# Recognition of an archaeal protein by a nanobody

The target was an archaeal dinitrogenase iron-molybdenum cofactor biosynthesis domain-containing protein.

Target sequence: MSVTRVAIGTIGNKGLHDQVSEAFAKAKTFTLVNIEDNKVKDVKVVKNPAASMTHGRGPVVVQALLDHNVKVVIGSEFGPGISAMFDKHRIHRMKVKAKTPVMDVVKEFAFSFLKLCID

Starting nanobody, numbered sequentially along the chain: QVQLQESGGGLVQAGGSLRLSCTTSGLISSIEAISWFRQAPGEEREFVGAIYLVLDYPDYADSVKGRFTISRDNAKNTFYLQMNSLKTEDTAVYYCAASWTMRGYLEEEVDYWGQGTQVTVSS

Backbone model:
């Protein structure tokens, strides 16, 4: 079973109708999308446990995403600290512009070279 | 280029069911979303649901989740909106819509509209 869980840093709670946040670690929510064979199987919105923190977000965010079995993170900016932690845990990063609609991001990932390499 | 024709509207009692059809023709291979919208008198047109063809994922407005289902018949180039447990607030003109992009849940991103079909739910 080859299901890939992707986490998108999002500004609200609208799921597939949401938009990408300005910075991944500062996102209000993460929209989790399960993709199998280029098709969406499930969509879930979770709150970012670090959303109200002023510092030290990276480890909190990474642990939360590991607990959700996330393999790919999608966002507009990734700081060097959180990037190193994603690399350590073999979580792939895909960069997209802030305010990009989640639907466009999901399509872009589903047909990306990154998706092909993971499969 | 793409033509959409709705059918199946009519009068139905509250709690009843109705199935709308949207027959598509023309250059449909580039369409990424087939959507349903509705407009009640004096209201803005609102999203009801969509099927995102490339991702094969159905999507519904909160007000209709669990009551409405979108399906397709590729042999007939037809999409269906099955409406169950109808309420008087579901009374509206229902429009089928097609979009070149995945953003067909946004009215302003729709590329092609059908003419609409009236659904009236009586108490």
């Amino acid at each position: 079973m080859s299901v890939t869980r992707v986490a998108i840093g999002t500004i609200g709670n609208k799921g597939l109708h949401d938009q990408v946040s300005e910075a991944f670690a500062k996102a209000k929510t993460f929209t989790l999308v399960n993709i199998e064979d280029n098709k969406v199987k499930d969509v879930k919105v979770v709150k970012n446990p670090a959303a109200s923190m002023t510092h030290g977000r990276g480890p909190v965010v990474v642990q939360a995403l590991l607990d959700h079995n996330v393999k790919v993170v999608i966002g507009s900016e990734f700081g060097p600290g959180i990037s190193a932690m994603f690399d350590k845990h073999r979580i792939h990063r895909m960069k997209v512009k802030a305010k990009t609609p989640v639907m466009d991001v999901v399509k872009e990932f589903a047909f990306s070279f990154l998706k092909l390499c993971i499969d | 280029q793409v033509q959409l024709q709705e059918s199946g509207g009519g009068l139905v009692q509250a709690g009843g069911s109705l199935r709308l059809s949207c027959t598509t023709s023309g250059l449909i291979s580039s369409i990424e979303a087939i959507s349903w919208f509705r407009q009640a008198p004096g209201e803005e047109r609102e999203f009801v649901g969509a099927i995102y063809l490339v991702l094969d994922y159905p999507d519904y407005a909160d007000s209709v989740k669990g009551r409405f289902t979108i399906s397709r018949d590729n042999a007939k180039n037809t999409f269906y909106l099955q409406m169950n447990s109808l309420k008087t607030e579901d009374t509206a003109v229902y429009y089928c819509a097609a979009s070149w992009t995945m953003r067909g849940y946004l009215e302003e991103e729709v590329d092609y509209w059908g003419q609409g079909t009236q659904v009236t739910v009586s108490s």

All structures and binding outcomes described here were predicted by computation, and none came from an experiment.

## Charged and nonpolar contacts of the binding loops

The first trial made the substitutions p.Glu32Tyr + p.Asp56Tyr in the binder. Glu32, in CDR1, had formed a salt bridge with target Lys107, and Asp56, in CDR2, had rested against target Lys39. The predicted effect was strongly negative, and no binding mode could be assigned with confidence. Removing two negative charges that faced lysines probably spoiled the electrostatic match, though neither substitution was tried alone.

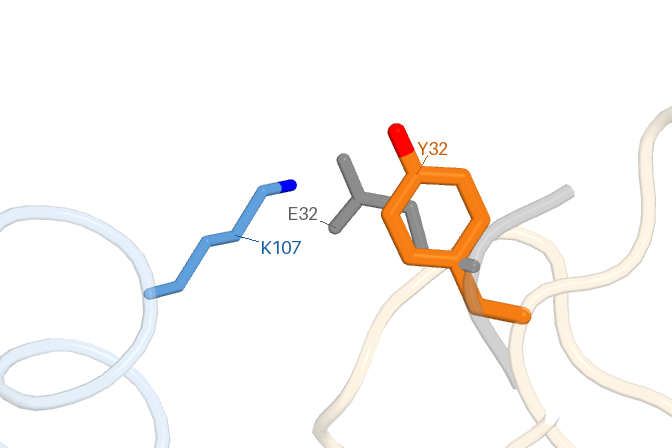
The p.Glu32Tyr substitution beside target Lys107, with the old side chain in gray, the new one in orange and the target in blue. Only one of the repeated predictions is pictured each time, with dashes for its possible hydrogen bonds; the text follows the consensus of the predictions, so the two can differ.

Next, p.Tyr52Val replaced a CDR2 ring that had leaned on target Met103. This was expected to reduce affinity greatly, and the binder's placement became uncertain. Valine may have been too short to reach the methionine.

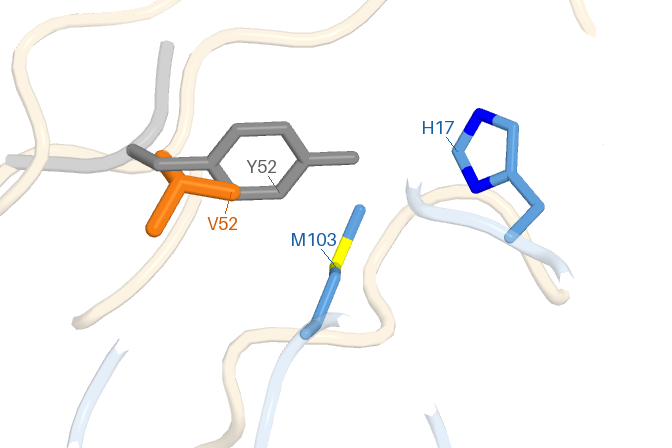
The p.Tyr52Val substitution with target His17 and Met103.

The substitution p.Leu55Gly removed a CDR2 side chain that had touched target Val40 and Val106, at a position whose backbone was hydrogen-bonded to that of Val40. A large loss of affinity was predicted, with no reliable model of the complex. Glycine probably left a nonpolar gap and loosened the loop.

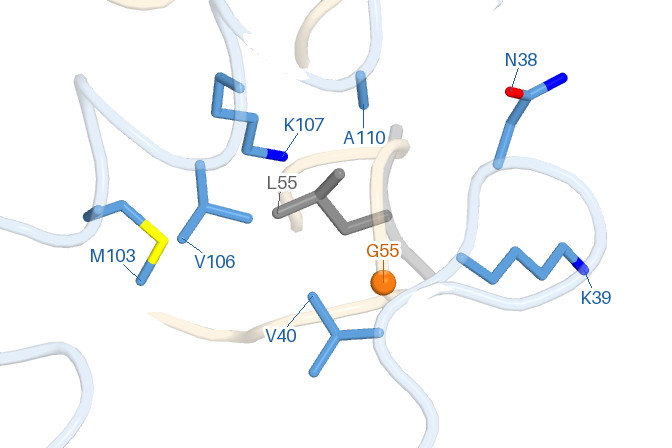
The p.Leu55Gly substitution among target residues including Val40, Met103 and Val106.

The same leucine changed in p.Leu55Met + p.Tyr105Ser, along with a CDR3 tyrosine that had contacted target His17 and Met103. The pair was expected to reduce affinity sharply and gave no dependable structure. Methionine retained nonpolar bulk, so the missing ring was a plausible cause, but the two effects could not be separated.

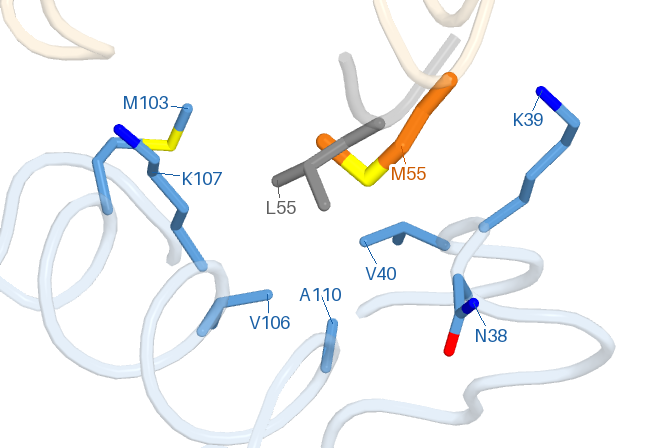
The p.Leu55Met substitution overlaid on the earlier design's pose, near target Val40, Met103 and Val106.

In p.Glu32Gln + p.Asp59Asn, two acids became amides. Glu32 had paired with target Lys107, while Asp59, in CDR2, had touched and hydrogen-bonded to target His17. The predicted effect was large and negative, leaving the complex poorly defined. Since shape was nearly conserved, charge or hydrogen-bonding pattern probably mattered at one or both sites.

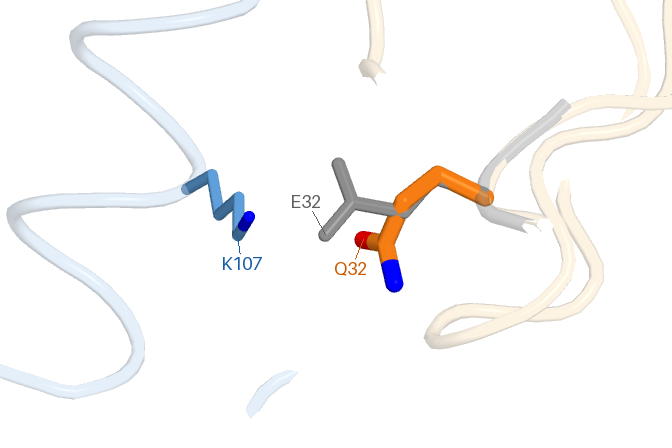
The p.Glu32Gln substitution overlaid on the earlier design's pose, beside target Lys107.

## Along the target helix

The substitution p.Arg103Lys altered a CDR3 residue that had lain against target Pro101 and formed a salt bridge with target Asp104. Predicted affinity fell steeply, and the binder could not be placed reliably. Positive charge alone seemed insufficient, perhaps because lysine lacks arginine's reach and its flat group of hydrogen-bond donors.

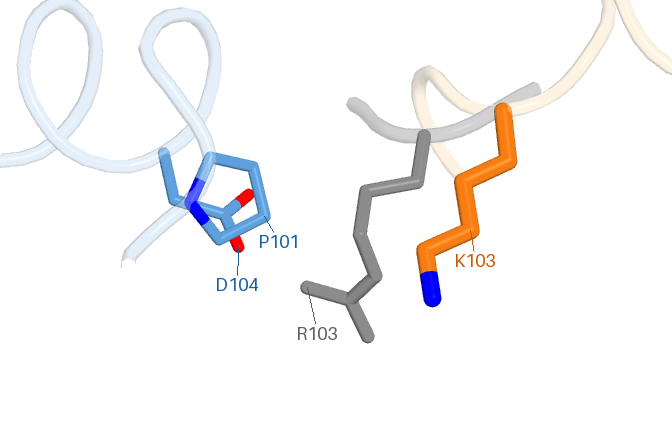
The p.Arg103Lys substitution with target Pro101 and Asp104.

With p.Tyr52Phe, the ring beside target Met103 lost only its hydroxyl. The predicted effect was strongly negative, and no trustworthy arrangement emerged. Together with the valine result, this suggested a need for the whole tyrosine, although the modelled contacts did not explain the hydroxyl's role.

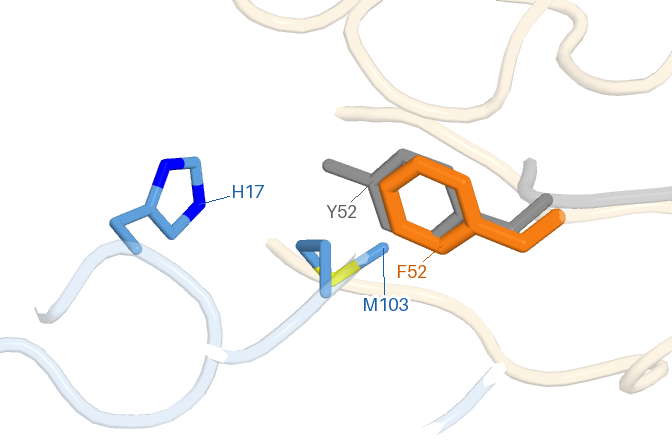
The p.Tyr52Phe substitution near target His17 and Met103.

The next trial, p.Val54Thr, changed a CDR2 valine that had touched target Phe111. It was expected to reduce affinity, and the binding geometry was unresolved. Threonine has much the same shape as valine, but its hydroxyl may have been poorly accommodated beside the nonpolar ring.

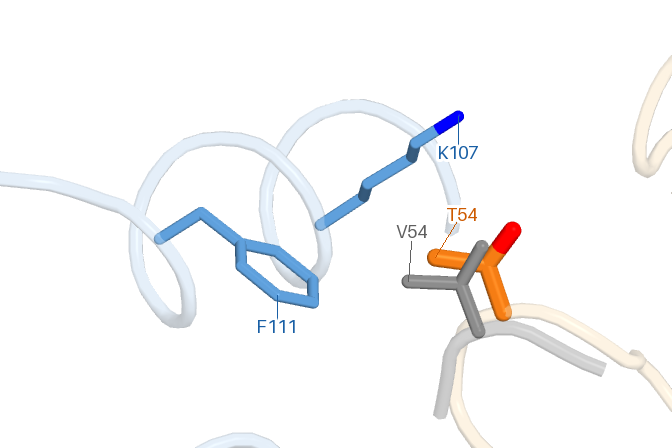
The p.Val54Thr substitution with target Lys107 and Phe111.

In p.Arg103Ser, a small neutral residue replaced the arginine that had met target Pro101 and Asp104. The predicted effect was large and negative, with no well-defined complex. Serine could supply neither the salt bridge nor the long contact surface, which supported a specific preference for arginine.

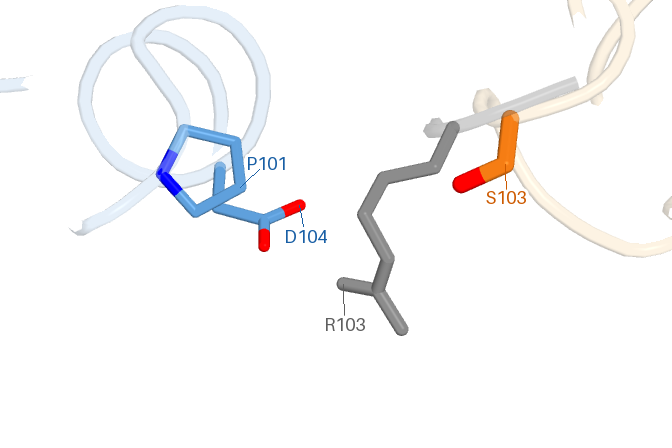
The p.Arg103Ser substitution beside target Pro101 and Asp104.

The substitution p.Val54Tyr put an aromatic ring in place of the valine next to target Phe111. It was expected to enhance affinity greatly, and the variant replaced the starting nanobody as the best design so far.

Tyr54 touched both Lys107 and Phe111 of the target, and the backbones of binder Tyr54 and Asp56 gained hydrogen bonds to the backbone of target Val40. Binder Leu55 gained contact with target Leu16 and Met103, while binder Tyr57 lost contact with target Leu16 and Val43. The larger side chain probably filled space along the helix and helped seat CDR2 against the target strand.

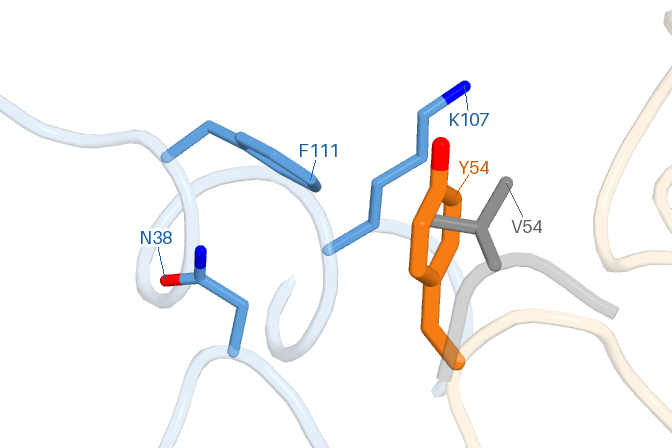
The p.Val54Tyr substitution with target Asn38, Lys107 and Phe111.

Made on that design, p.Tyr54Thr + p.Asp59Gly replaced both the new tyrosine and the aspartate bonded to target His17. The pair was expected to reduce affinity severely, and the binder's position was uncertain. Threonine had already been unfavorable at position 54, and losing the histidine contact may have added to the cost.

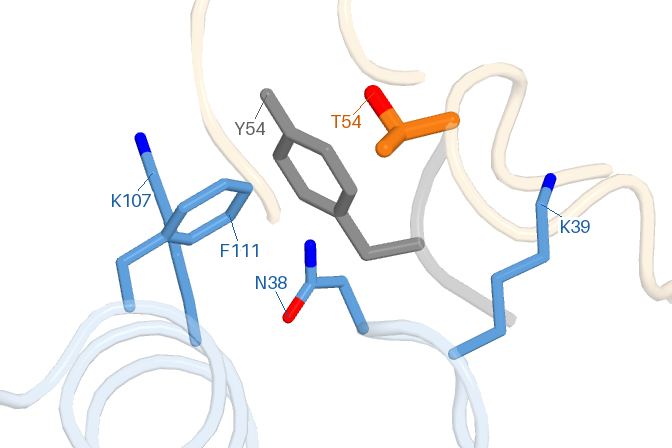
The p.Tyr54Thr substitution overlaid on the earlier design's pose, near target Asn38, Lys39, Lys107 and Phe111.

## CDR2 between strand and helix

The substitution p.Leu53Asp changed a CDR2 residue that had made a backbone hydrogen bond with target Lys39. The predicted effect was negative, and Asp53 kept no consistent contact with the target. The aspartate may have altered the loop's conformation, since the lost bond involved the backbone.

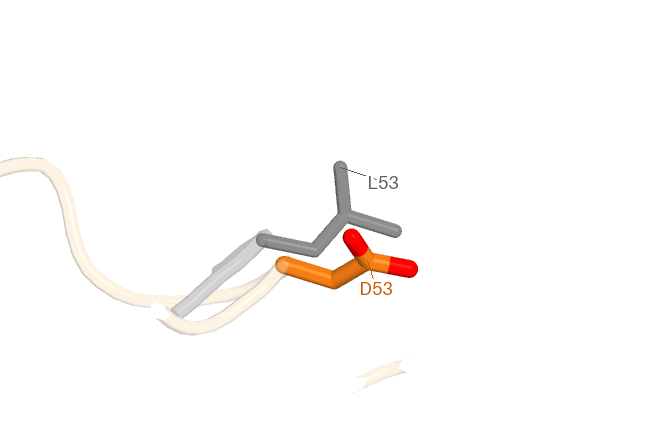
The p.Leu53Asp substitution, with no target residue close enough to be drawn.

In p.Tyr54Phe + p.Arg103Tyr, the ring against target Lys107 and Phe111 lost its hydroxyl, and the arginine against target Pro101 and Asp104 became aromatic. A large reduction in affinity was predicted, without a credible binding mode. The earlier arginine substitutions suggested that its loss could suffice, so the value of the Tyr54 hydroxyl remained unknown.

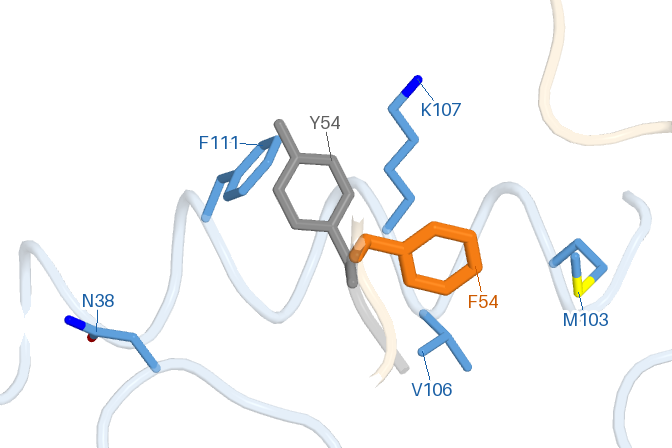
The p.Tyr54Phe substitution among target Asn38, Met103, Val106, Lys107 and Phe111.

The trial of p.Tyr54Lys exchanged the same ring, beside target Lys107 and Phe111, for a flexible, charged chain. Its predicted effect was strongly negative, and the complex could not be modelled with confidence. Lysine probably sacrificed the broad aromatic contact while bringing a like charge close to target Lys107.

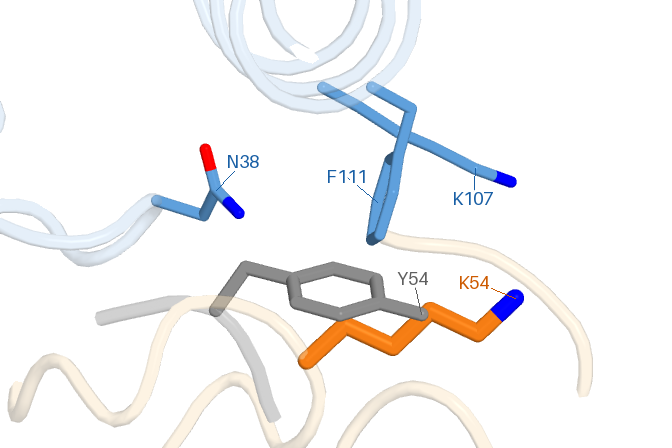
The p.Tyr54Lys substitution with target Asn38, Lys107 and Phe111.

Two CDR2 rings changed in p.Tyr54His + p.Tyr57Phe. Tyr54 had engaged target Val40, Lys107 and Phe111, and Tyr57 had rested on target Val40 and Lys41. The combination was expected to reduce affinity.

His54 nevertheless preserved the tyrosine's contacts, and Phe57 kept its predecessor's while adding target Leu16, Asp42 and Val43. The contacts therefore did not explain the result, and a wider footprint was no guarantee of higher predicted affinity.

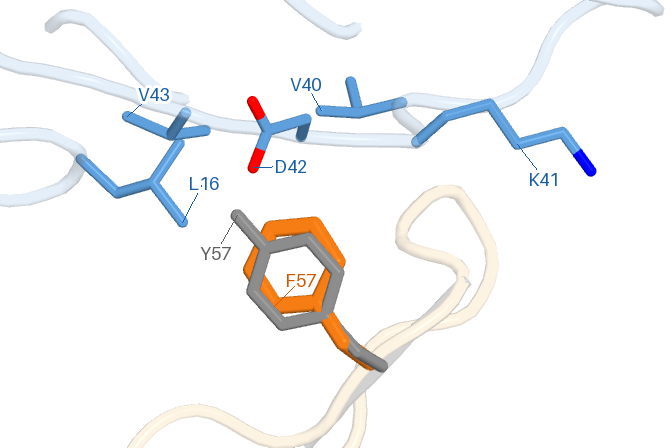
The p.Tyr57Phe substitution with target Leu16, Val40, Lys41, Asp42 and Val43.

In p.Leu55Val + p.Tyr57Leu, two CDR2 side chains became smaller. Leu55 had touched target Leu16, Val40 and Met103, and Tyr57 had touched target Val40 and Lys41. The predicted effect was positive, and both substitutions joined Tyr54 in the best design so far.

Val55 retained the leucine's partners, while Leu57 contacted target Val43 as well as Val40 and Lys41. Compact aliphatic groups may have fitted this largely nonpolar patch more comfortably, although neither substitution could be credited alone.

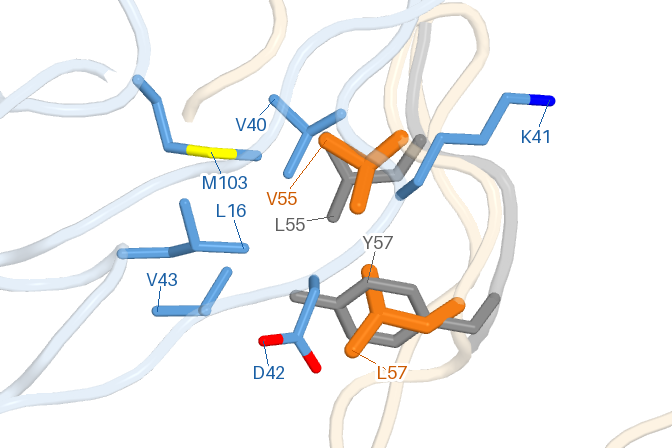
The p.Leu55Val + p.Tyr57Leu substitutions among target residues including Leu16, Val40, Lys41, Val43 and Met103.

## The nonpolar surface around target Val40 and Met103

The trial of p.Leu57Glu + p.Tyr105Lys introduced two charges. Leu57 had covered target Val40, Lys41 and Val43, and Tyr105 had met target His17 and Met103. The pair was expected to reduce affinity greatly, and no clear binding geometry remained. Either charge may have been costly to bury against nonpolar side chains.

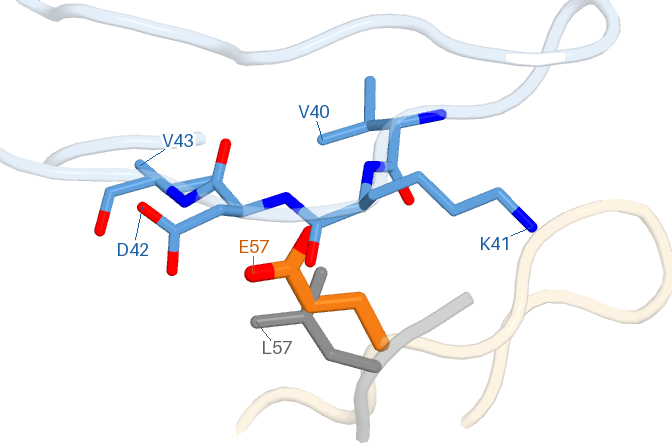
The p.Leu57Glu substitution overlaid on the earlier design's pose, beside target Val40, Lys41, Asp42 and Val43.

The substitution p.Met102Asp replaced a CDR3 methionine that had lain along target Met103 and Lys107. The predicted effect was strongly negative, with the binder's placement in doubt. Despite the nearby lysine, this site seemed to suit a long nonpolar chain better than a short acid.

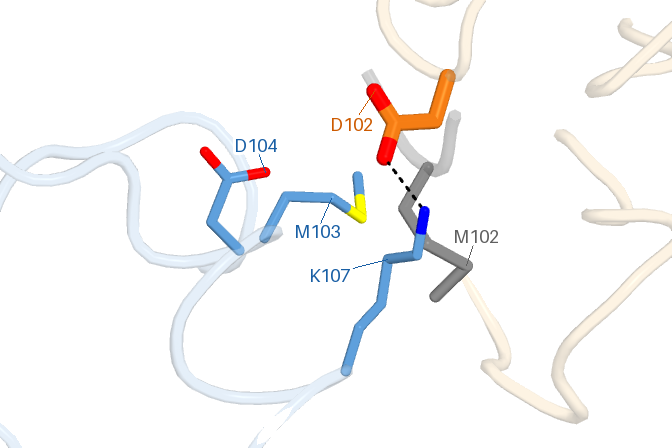
The p.Met102Asp substitution with target Met103, Asp104 and Lys107.

## The interface as a whole

The best design overall carried p.Val54Tyr + p.Leu55Val + p.Tyr57Leu. Together these substitutions were expected to enhance affinity greatly over the starting nanobody, and the interface was predicted with moderate confidence.

Final sequence: QVQLQESGGGLVQAGGSLRLSCTTSGLISSIEAISWFRQAPGEEREFVGAIYLYVDLPDYADSVKGRFTISRDNAKNTFYLQMNSLKTEDTAVYYCAASWTMRGYLEEEVDYWGQGTQVTVSS

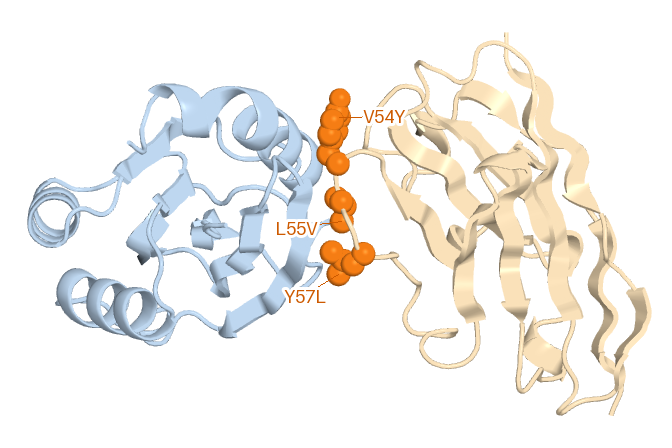
The whole final complex, with the target in pale blue, the binder in pale orange and the side chains that differ from the start as orange spheres.

The predictions favored a binder whose CDR2 lay between the target's strand and helix, with backbone hydrogen bonds from positions 54 and 56 to target Val40. Tyrosine was the preferred residue among those tried at 54. It still touched target Lys107 in the final model, although the Phe111 contact was no longer evident. Valine at 55 with leucine at 57 suited the adjoining nonpolar patch, while binder Tyr52, Met102 and Tyr105 supplied large side chains around target Met103.

Around this core, the favored designs kept specific polar pairs: binder Glu32 with target Lys107, binder Arg103 with target Asp104, and binder Asp59 with target His17, which framework Phe47 also touched. Binder Asp56 formed salt bridges with target Lys39 and Lys41 in the final model. Support for these three binder acids and for Tyr105 came only from paired substitutions.

The predictions argued against neutralizing the acids, placing glycine at 55 or threonine at 54, and introducing charge at 53, 54 or 102, or at 57 and 105 together. They especially favored leaving binder Tyr52 and Arg103 intact, since even their closest chemical relatives were expected to reduce affinity greatly.